Scientist: An arginine on a helix of OsmC, the osmotically inducible protein from Pseudomonadota, meets side chains from both contacting helices of an 85-residue minibinder.

The target is: MIKVQKAADGKLKQTIEIGNHQIIADEPVSVGGDDQGPGPTELLQAALGSCTAITVTMVAKRKEMPLKDVRVQVSMEKTADATRFHREIELVGELTAEQREYLLGIANKCPVHKILSGKIEIDTVLQGS

The starting binder is: SKAERERRKRARELLRRIKEARRKMRELAIKMGSKKYLRKADEHFKIMMEMLKQAVKFGSDMILQYVAVDVMIDERDVEELEALQ

Modelled complex:
């Protein structure tokens, strides 16, 4: 379970507990925050980027490809009909064209990509009634 | 809970796929005389089984999704080798 609580020293800043890890979220000053951490939609983009890099790294190791590094850039835009993620992937290493194409296809198999491209249901309850 | 039952159901299906992929890869490796593929089949099985145990222990759907990627890769390798038979 992830726990999110407003930090006492911030206007919008959130302390986010994830198991034994802690991260900070905030918003820019233009939206009433203090810019002390990434915003929620930036965390969503980071989730896609990190999952992509992890999945590609994992598969390259299993296929024994000479991948030295994976670098991923993610942007997000909202259109009238959808939210569009743009993902740019750099594969560092002495890879063949076939290996590069294989790993590019694997990016589409990362768990976060699959979640974001599927049906999403959000159930909400009020605690403390 | 319903979420825990669904997770365990997915874990059982992944277990079935993991075992079948190992079985098929070992069979092909023996026919090919490939010690490399034989060792990889057993190593991949051990890794996926440990991940599956962790997913159930900690109730992690995300770990299950990574297991699903891993077994899918092994299943693809089996299909490619079968096509060469």
């Amino acid at each position: 379970m992830i726990k999110v609580q407003k930090a006492a020293d911030g206007k919008l800043k959130q302390t986010i507990e994830i198991g034994n890890h802690q991260i900070i979220a905030d918003e820019p000053v233009s939206v009433g925050g203090d810019d002390q951490g990434p915003g929620p939609t930036e965390l969503l983009q980071a989730a896609l980027g990190s999952c992509t890099a992890i999945t590609v790294t994992m598969v390259a190791k299993r296929k024994e490809m000479p991948l030295k590094d994976v670098r991923v850039q993610v942007s997000m835009e909202k259109t009238a009909d959808a939210t569009r993620f743009h993902r740019e992937i750099e594969l560092v290493g002495e890879l063949t064209a076939e290996q590069r194409e294989y790993l590019l296809g694997i990016a589409n198999k990362c768990p976060v990509h699959k979640i974001l491209s599927g049906k999403i249901e959000i159930d909400t309850v009020l605690q403390g009634s | 809970s319903k979420a825990e039952r669904e997770r365990r159901k997915r874990a059982r299906e992944l277990l079935r796929r993991i075992k079948e992929a190992r079985r098929k890869m070992r069979e092909l490796a023996i026919k090919m005389g490939s010690k490399k593929y034989l060792r990889k089949a057993d190593e991949h099985f051990k890794i996926m089984m440990e991940m599956l145990k962790q997913a159930v222990k900690f109730g992690s759907d995300m770990i299950l999704q990574y297991v699903a990627v891993d077994v899918m890769i092994d299943e693809r390798d089996v299909e490619e080798l079968e096509a060469l038979q």

How should I read the comparisons?

Colleague: Every structure and binding outcome here is inferred by computation, and none is measured. That arginine is the target's R62, and all edits are in the binder.

Scientist: Binder D70, on helix 3, lies against target R62 and forms a salt bridge with it. What does D70Q do?

Colleague: The mutant scores below the start and has no reliable bound model. Glutamine probably gives up the charge pairing for nothing in return, leaving a polar group in a closely packed spot.

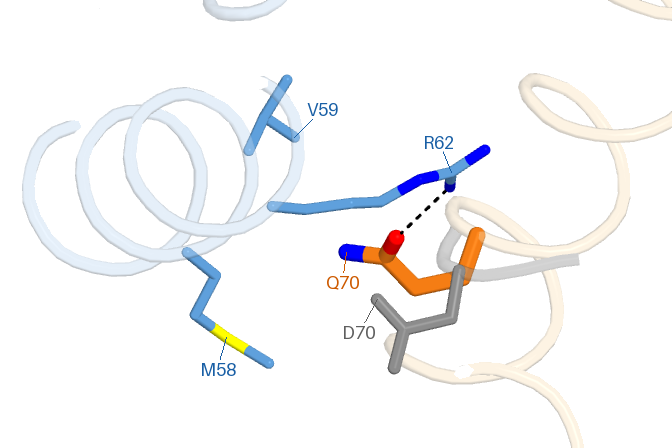
D70Q near target M58, V59 and R62, with the old side chain gray, the new one orange and target residues blue. Only one of the repeated predictions is pictured each time, with dashes for its possible hydrogen bonds; the discussion ignores those that don't recur across predictions.

Scientist: V69, also on helix 3, grazes target T55, V59 and K109. How about V69Y?

Colleague: The predicted effect is negative, and the binder's placement becomes uncertain. A tyrosine ring may need more room than this site offers.

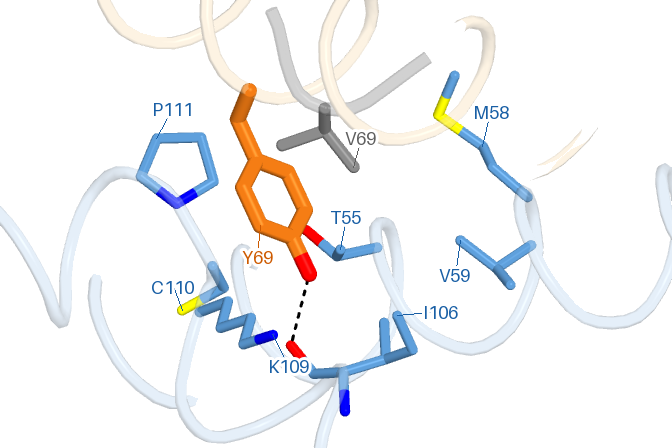
V69Y with target residues including T55, V59 and K109.

Scientist: On helix 2, M48 only brushes target R62. What happens with M48E?

Colleague: It scores about level with the start, so methionine stays. E48 forms a salt bridge with target R62, which now rests against binder I73 and loses its packing with binder D70. Those changes may cancel out.

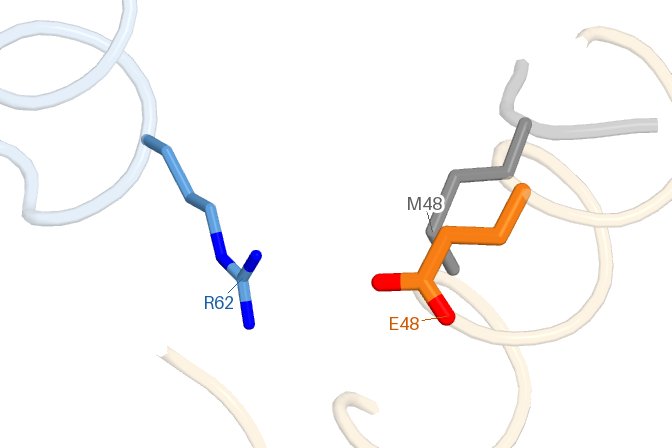
M48E beside target R62.

Scientist: R76, on helix 3, holds its positive charge near that of target K109. And R76W?

Colleague: That is expected to be a weaker binder, with no dependable bound arrangement. The edit removes a like charge, but tryptophan's bulk may cost more than that saves.

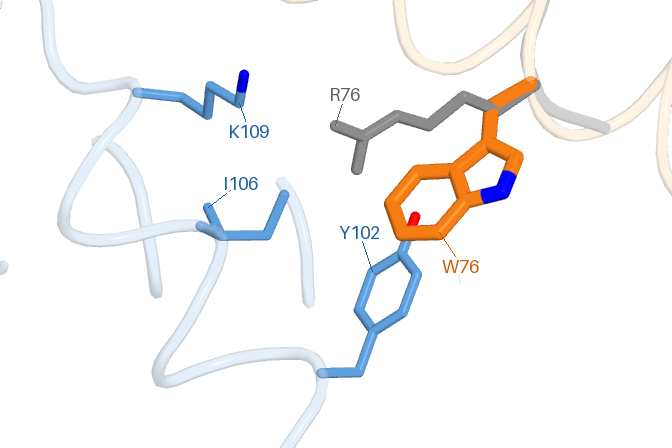
R76W laid onto the earlier design's pose, with target Y102, I106 and K109.

Scientist: Back at M48 and its light touch on target R62, what about M48Y?

Colleague: It scores below the start, and where it docks is unclear. Perhaps a rigid ring fits poorly where a flexible, unbranched side chain can adjust.

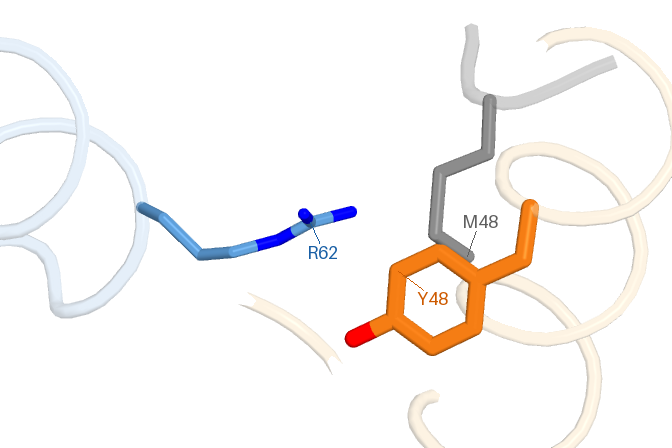
M48Y beside target R62.

Scientist: Q65, on helix 3, rests on target P111. What comes of Q65G?

Colleague: The predicted effect is positive, making this the best design so far. G65 hardly reaches target P111, but binder V69 now settles against target T55 and K109. Glycine usually costs a helix some stability, so removing the side chain may pay by letting this helix sit closer.

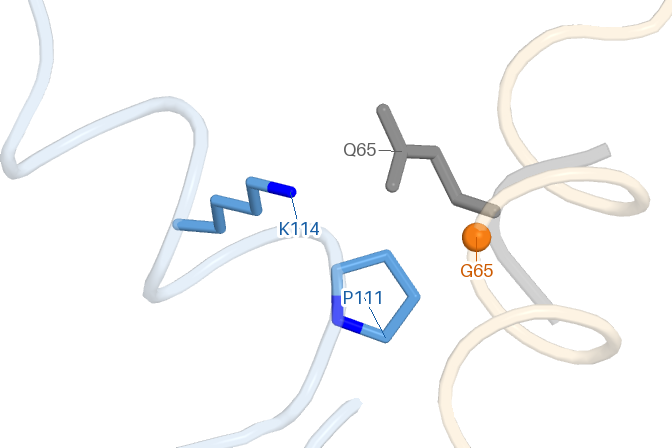
Q65G with target P111 and K114.

Scientist: We carry Q65G forward, then. I73, on helix 3, leans on target V59. How does I73P fare?

Colleague: It scores far below the best design so far, and no trustworthy complex emerges. Proline lacks the backbone hydrogen-bond donor a helix needs, so it likely distorts the main contact helix.

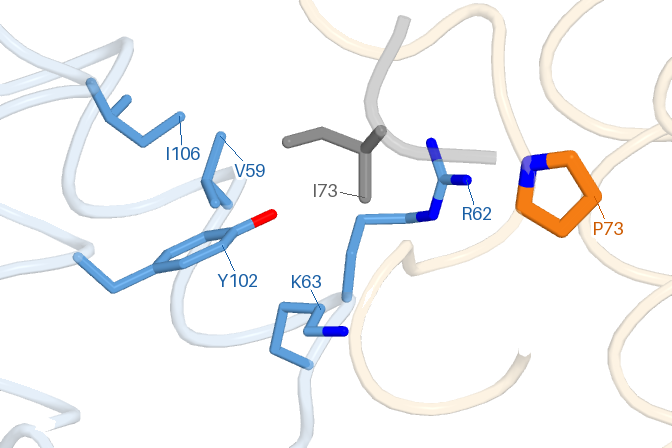
I73P laid onto the earlier design's pose, with target residues including V59, K63 and Y102.

Scientist: A turn further along, D77 forms a salt bridge with target K63. What about D77W?

Colleague: This mutant is expected to be a weaker binder. W77 finds no lasting contact with the target, so the likely cost is a charge pair lost without replacement.

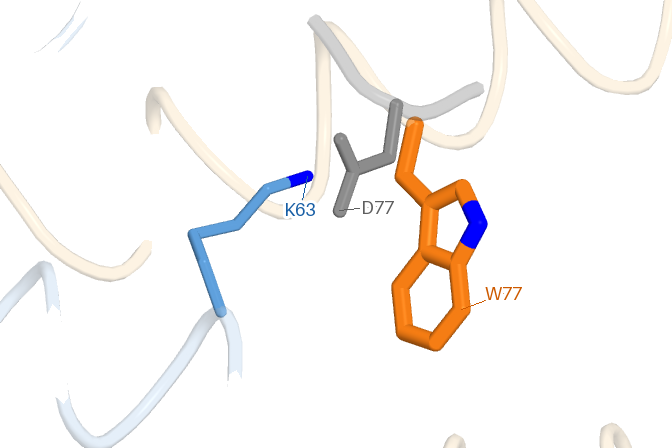
D77W beside target K63.

Scientist: H44, on helix 2, lies against target R62 and hydrogen-bonds to it. What does H44E give?

Colleague: The predicted effect is neutral, and histidine stays. E44 keeps the packing and forms a salt bridge with target R62, while that arginine trades packing with binder D70 for binder I73. One polar interaction seems to substitute for another.

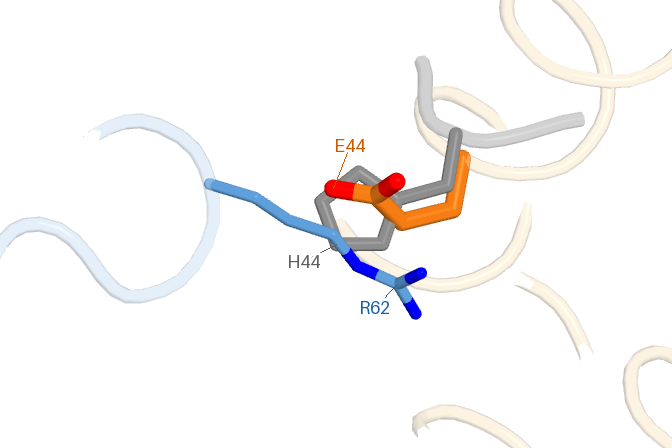
H44E beside target R62.

Scientist: Binder V69 now sits against target T55 and K109. How does V69F compare?

Colleague: It scores far below the best design so far and cannot be placed with confidence. Tyrosine and phenylalanine both lose here, which suggests a space too tight for an aromatic ring.

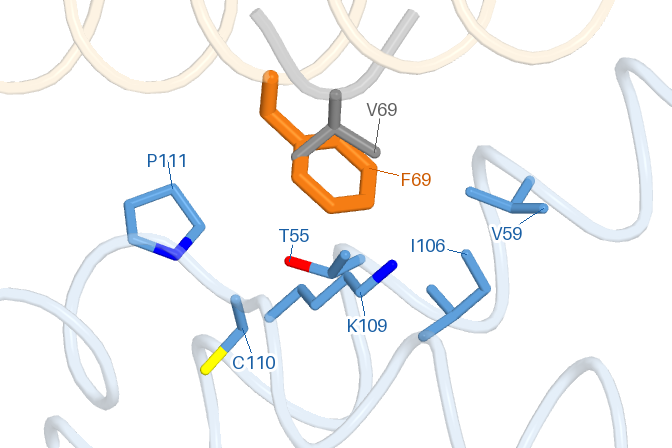
V69F with target residues including T55, V59 and K109.

Scientist: Binder D70 still has its packing and salt bridge with target R62. What happens with D70L?

Colleague: That is expected to be a much stronger binder, and it becomes the best design so far. L70 lies against target R62, though the salt bridge is gone and binder H44 loses its hydrogen bond to that arginine. Leucine plausibly suits the hydrocarbon stem of arginine better than aspartate or glutamine does, while binder D74 still pairs with the charged tip.

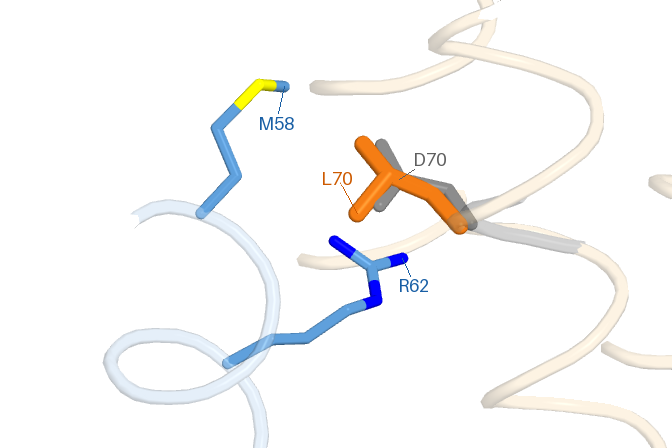
D70L with target M58 and R62.

Scientist: With Q65G and D70L in place, binder R76 remains near the like charge of target K109. And R76L?

Colleague: It scores about the same, so arginine stays. L76 makes no persistent target contact. Any repulsion from the arginine therefore seems minor, or is offset by something leucine cannot supply.

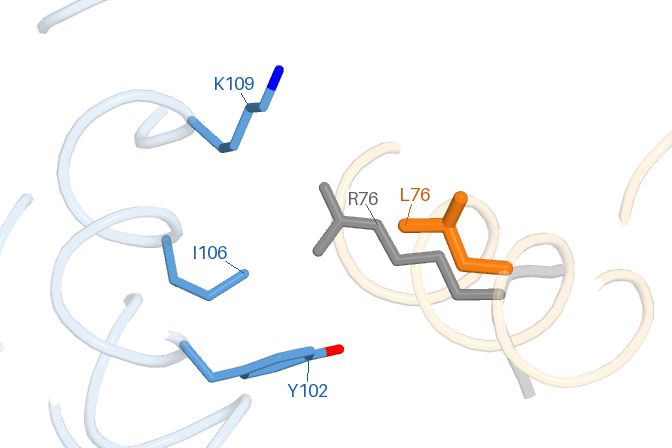
R76L with target Y102, I106 and K109.

Scientist: R39, on helix 2, has no regular contact with the target. What does R39A do?

Colleague: Predicted binding is essentially unchanged, and the edit is not kept. Alanine makes no regular contact either, as fits a position outside the interface.

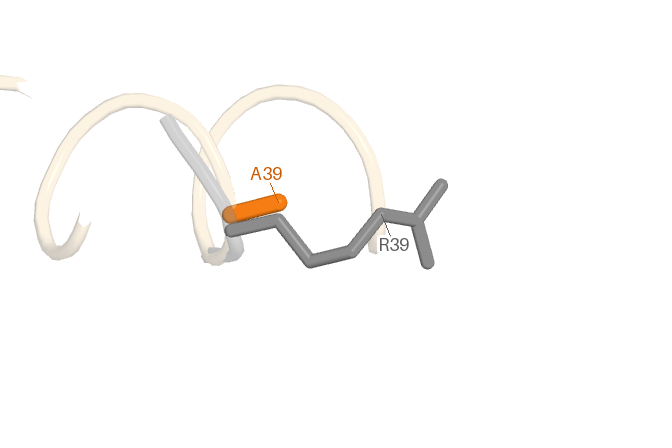
R39A, with no target residue close enough to be drawn.

Scientist: D74, on helix 3, forms a salt bridge with target R62. How about D74W?

Colleague: Here the predicted effect is negative. W74 rests on target R62, and binder D77 gains packing against target K63. Apparently neither makes up for taking away the arginine's acidic partner.

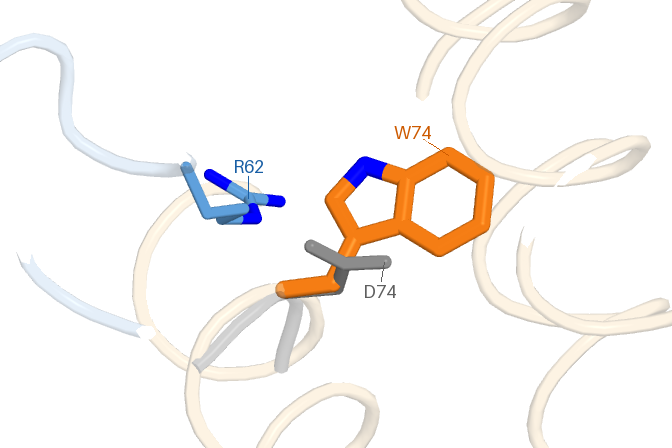
D74W beside target R62.

Scientist: Binder I73 now touches target V59, K63 and Y102. What comes of I73Q?

Colleague: The mutant is expected to be a much weaker binder. Q73 keeps contact with target V59 and Y102 and hydrogen-bonds to the tyrosine, but lets go of target K63. Binder R76 moves against target Y102 and away from target K109. These contacts hardly explain so large a drop, though burying a polar amide against valine may be costly.

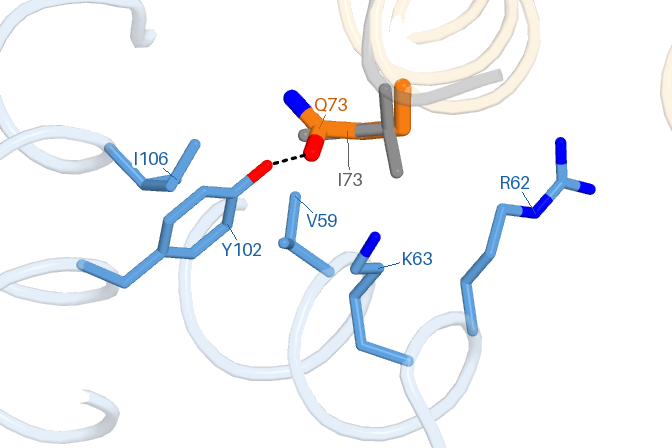
I73Q with target residues including V59, K63 and Y102.

Scientist: From the same I73, against target V59, K63 and Y102, what does I73V give?

Colleague: It scores above the best design so far and takes its place. V73 holds on to target V59 and K63 but no longer packs against target Y102. Valine stays nonpolar with one carbon fewer, which may ease the fit.

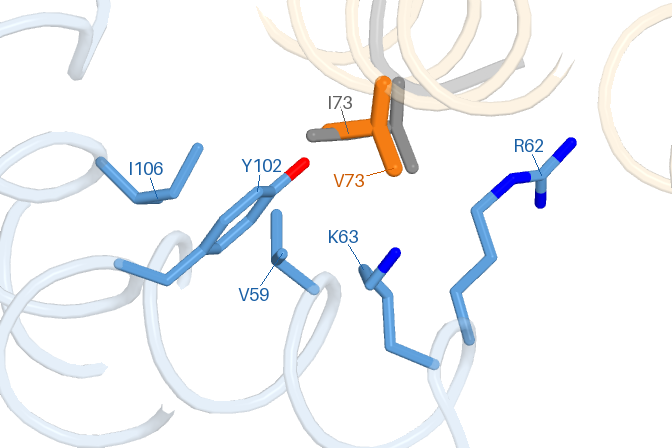
I73V with target residues including V59, K63 and Y102.

Scientist: Which design ranks highest overall?

Colleague: The one carrying Q65G, D70L and I73V. It scores far above the start, and its interface is predicted with confidence.

Its sequence is: SKAERERRKRARELLRRIKEARRKMRELAIKMGSKKYLRKADEHFKIMMEMLKQAVKFGSDMILGYVAVLVMVDERDVEELEALQ

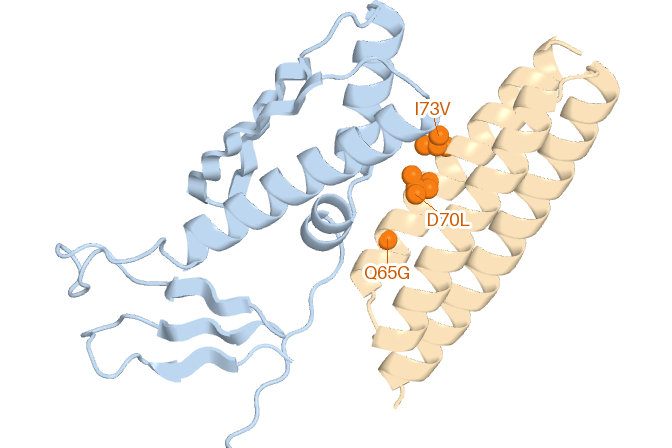
The whole final complex, with the target pale blue, the binder pale orange and side chains that differ from the start as orange spheres.

Scientist: So what does this target want from a binder?

Colleague: The predictions favor a closely seated helix with compact nonpolar side chains at its center and charge partners alongside. On binder helix 3, that means glycine at 65, V69 against target T55 and K109, and V73 against target V59 and K63. Binder Y66 covers target C51, I54, M58 and P111, binder M62 meets target P111 and V112, and binder M72 lies on target K109, though no mutant tests those three binder positions.

Around target R62, the favored arrangement combines packing from binder L70, H44 and M48 with a salt bridge from binder D74. In the final model, H44 also makes a backbone hydrogen bond with that arginine. An acid is favored at binder position 77 to pair with target K63, while binder K40 adds an untested salt bridge to target E64. Extra acids at binder positions 44 or 48 bring no predicted gain.

On the binder, the predictions argue against aromatic rings at 48, 69 and 76, tryptophan in place of the acids at 74 and 77, glutamine at 70 or 73, and proline at 73, in the midst of the contact helix.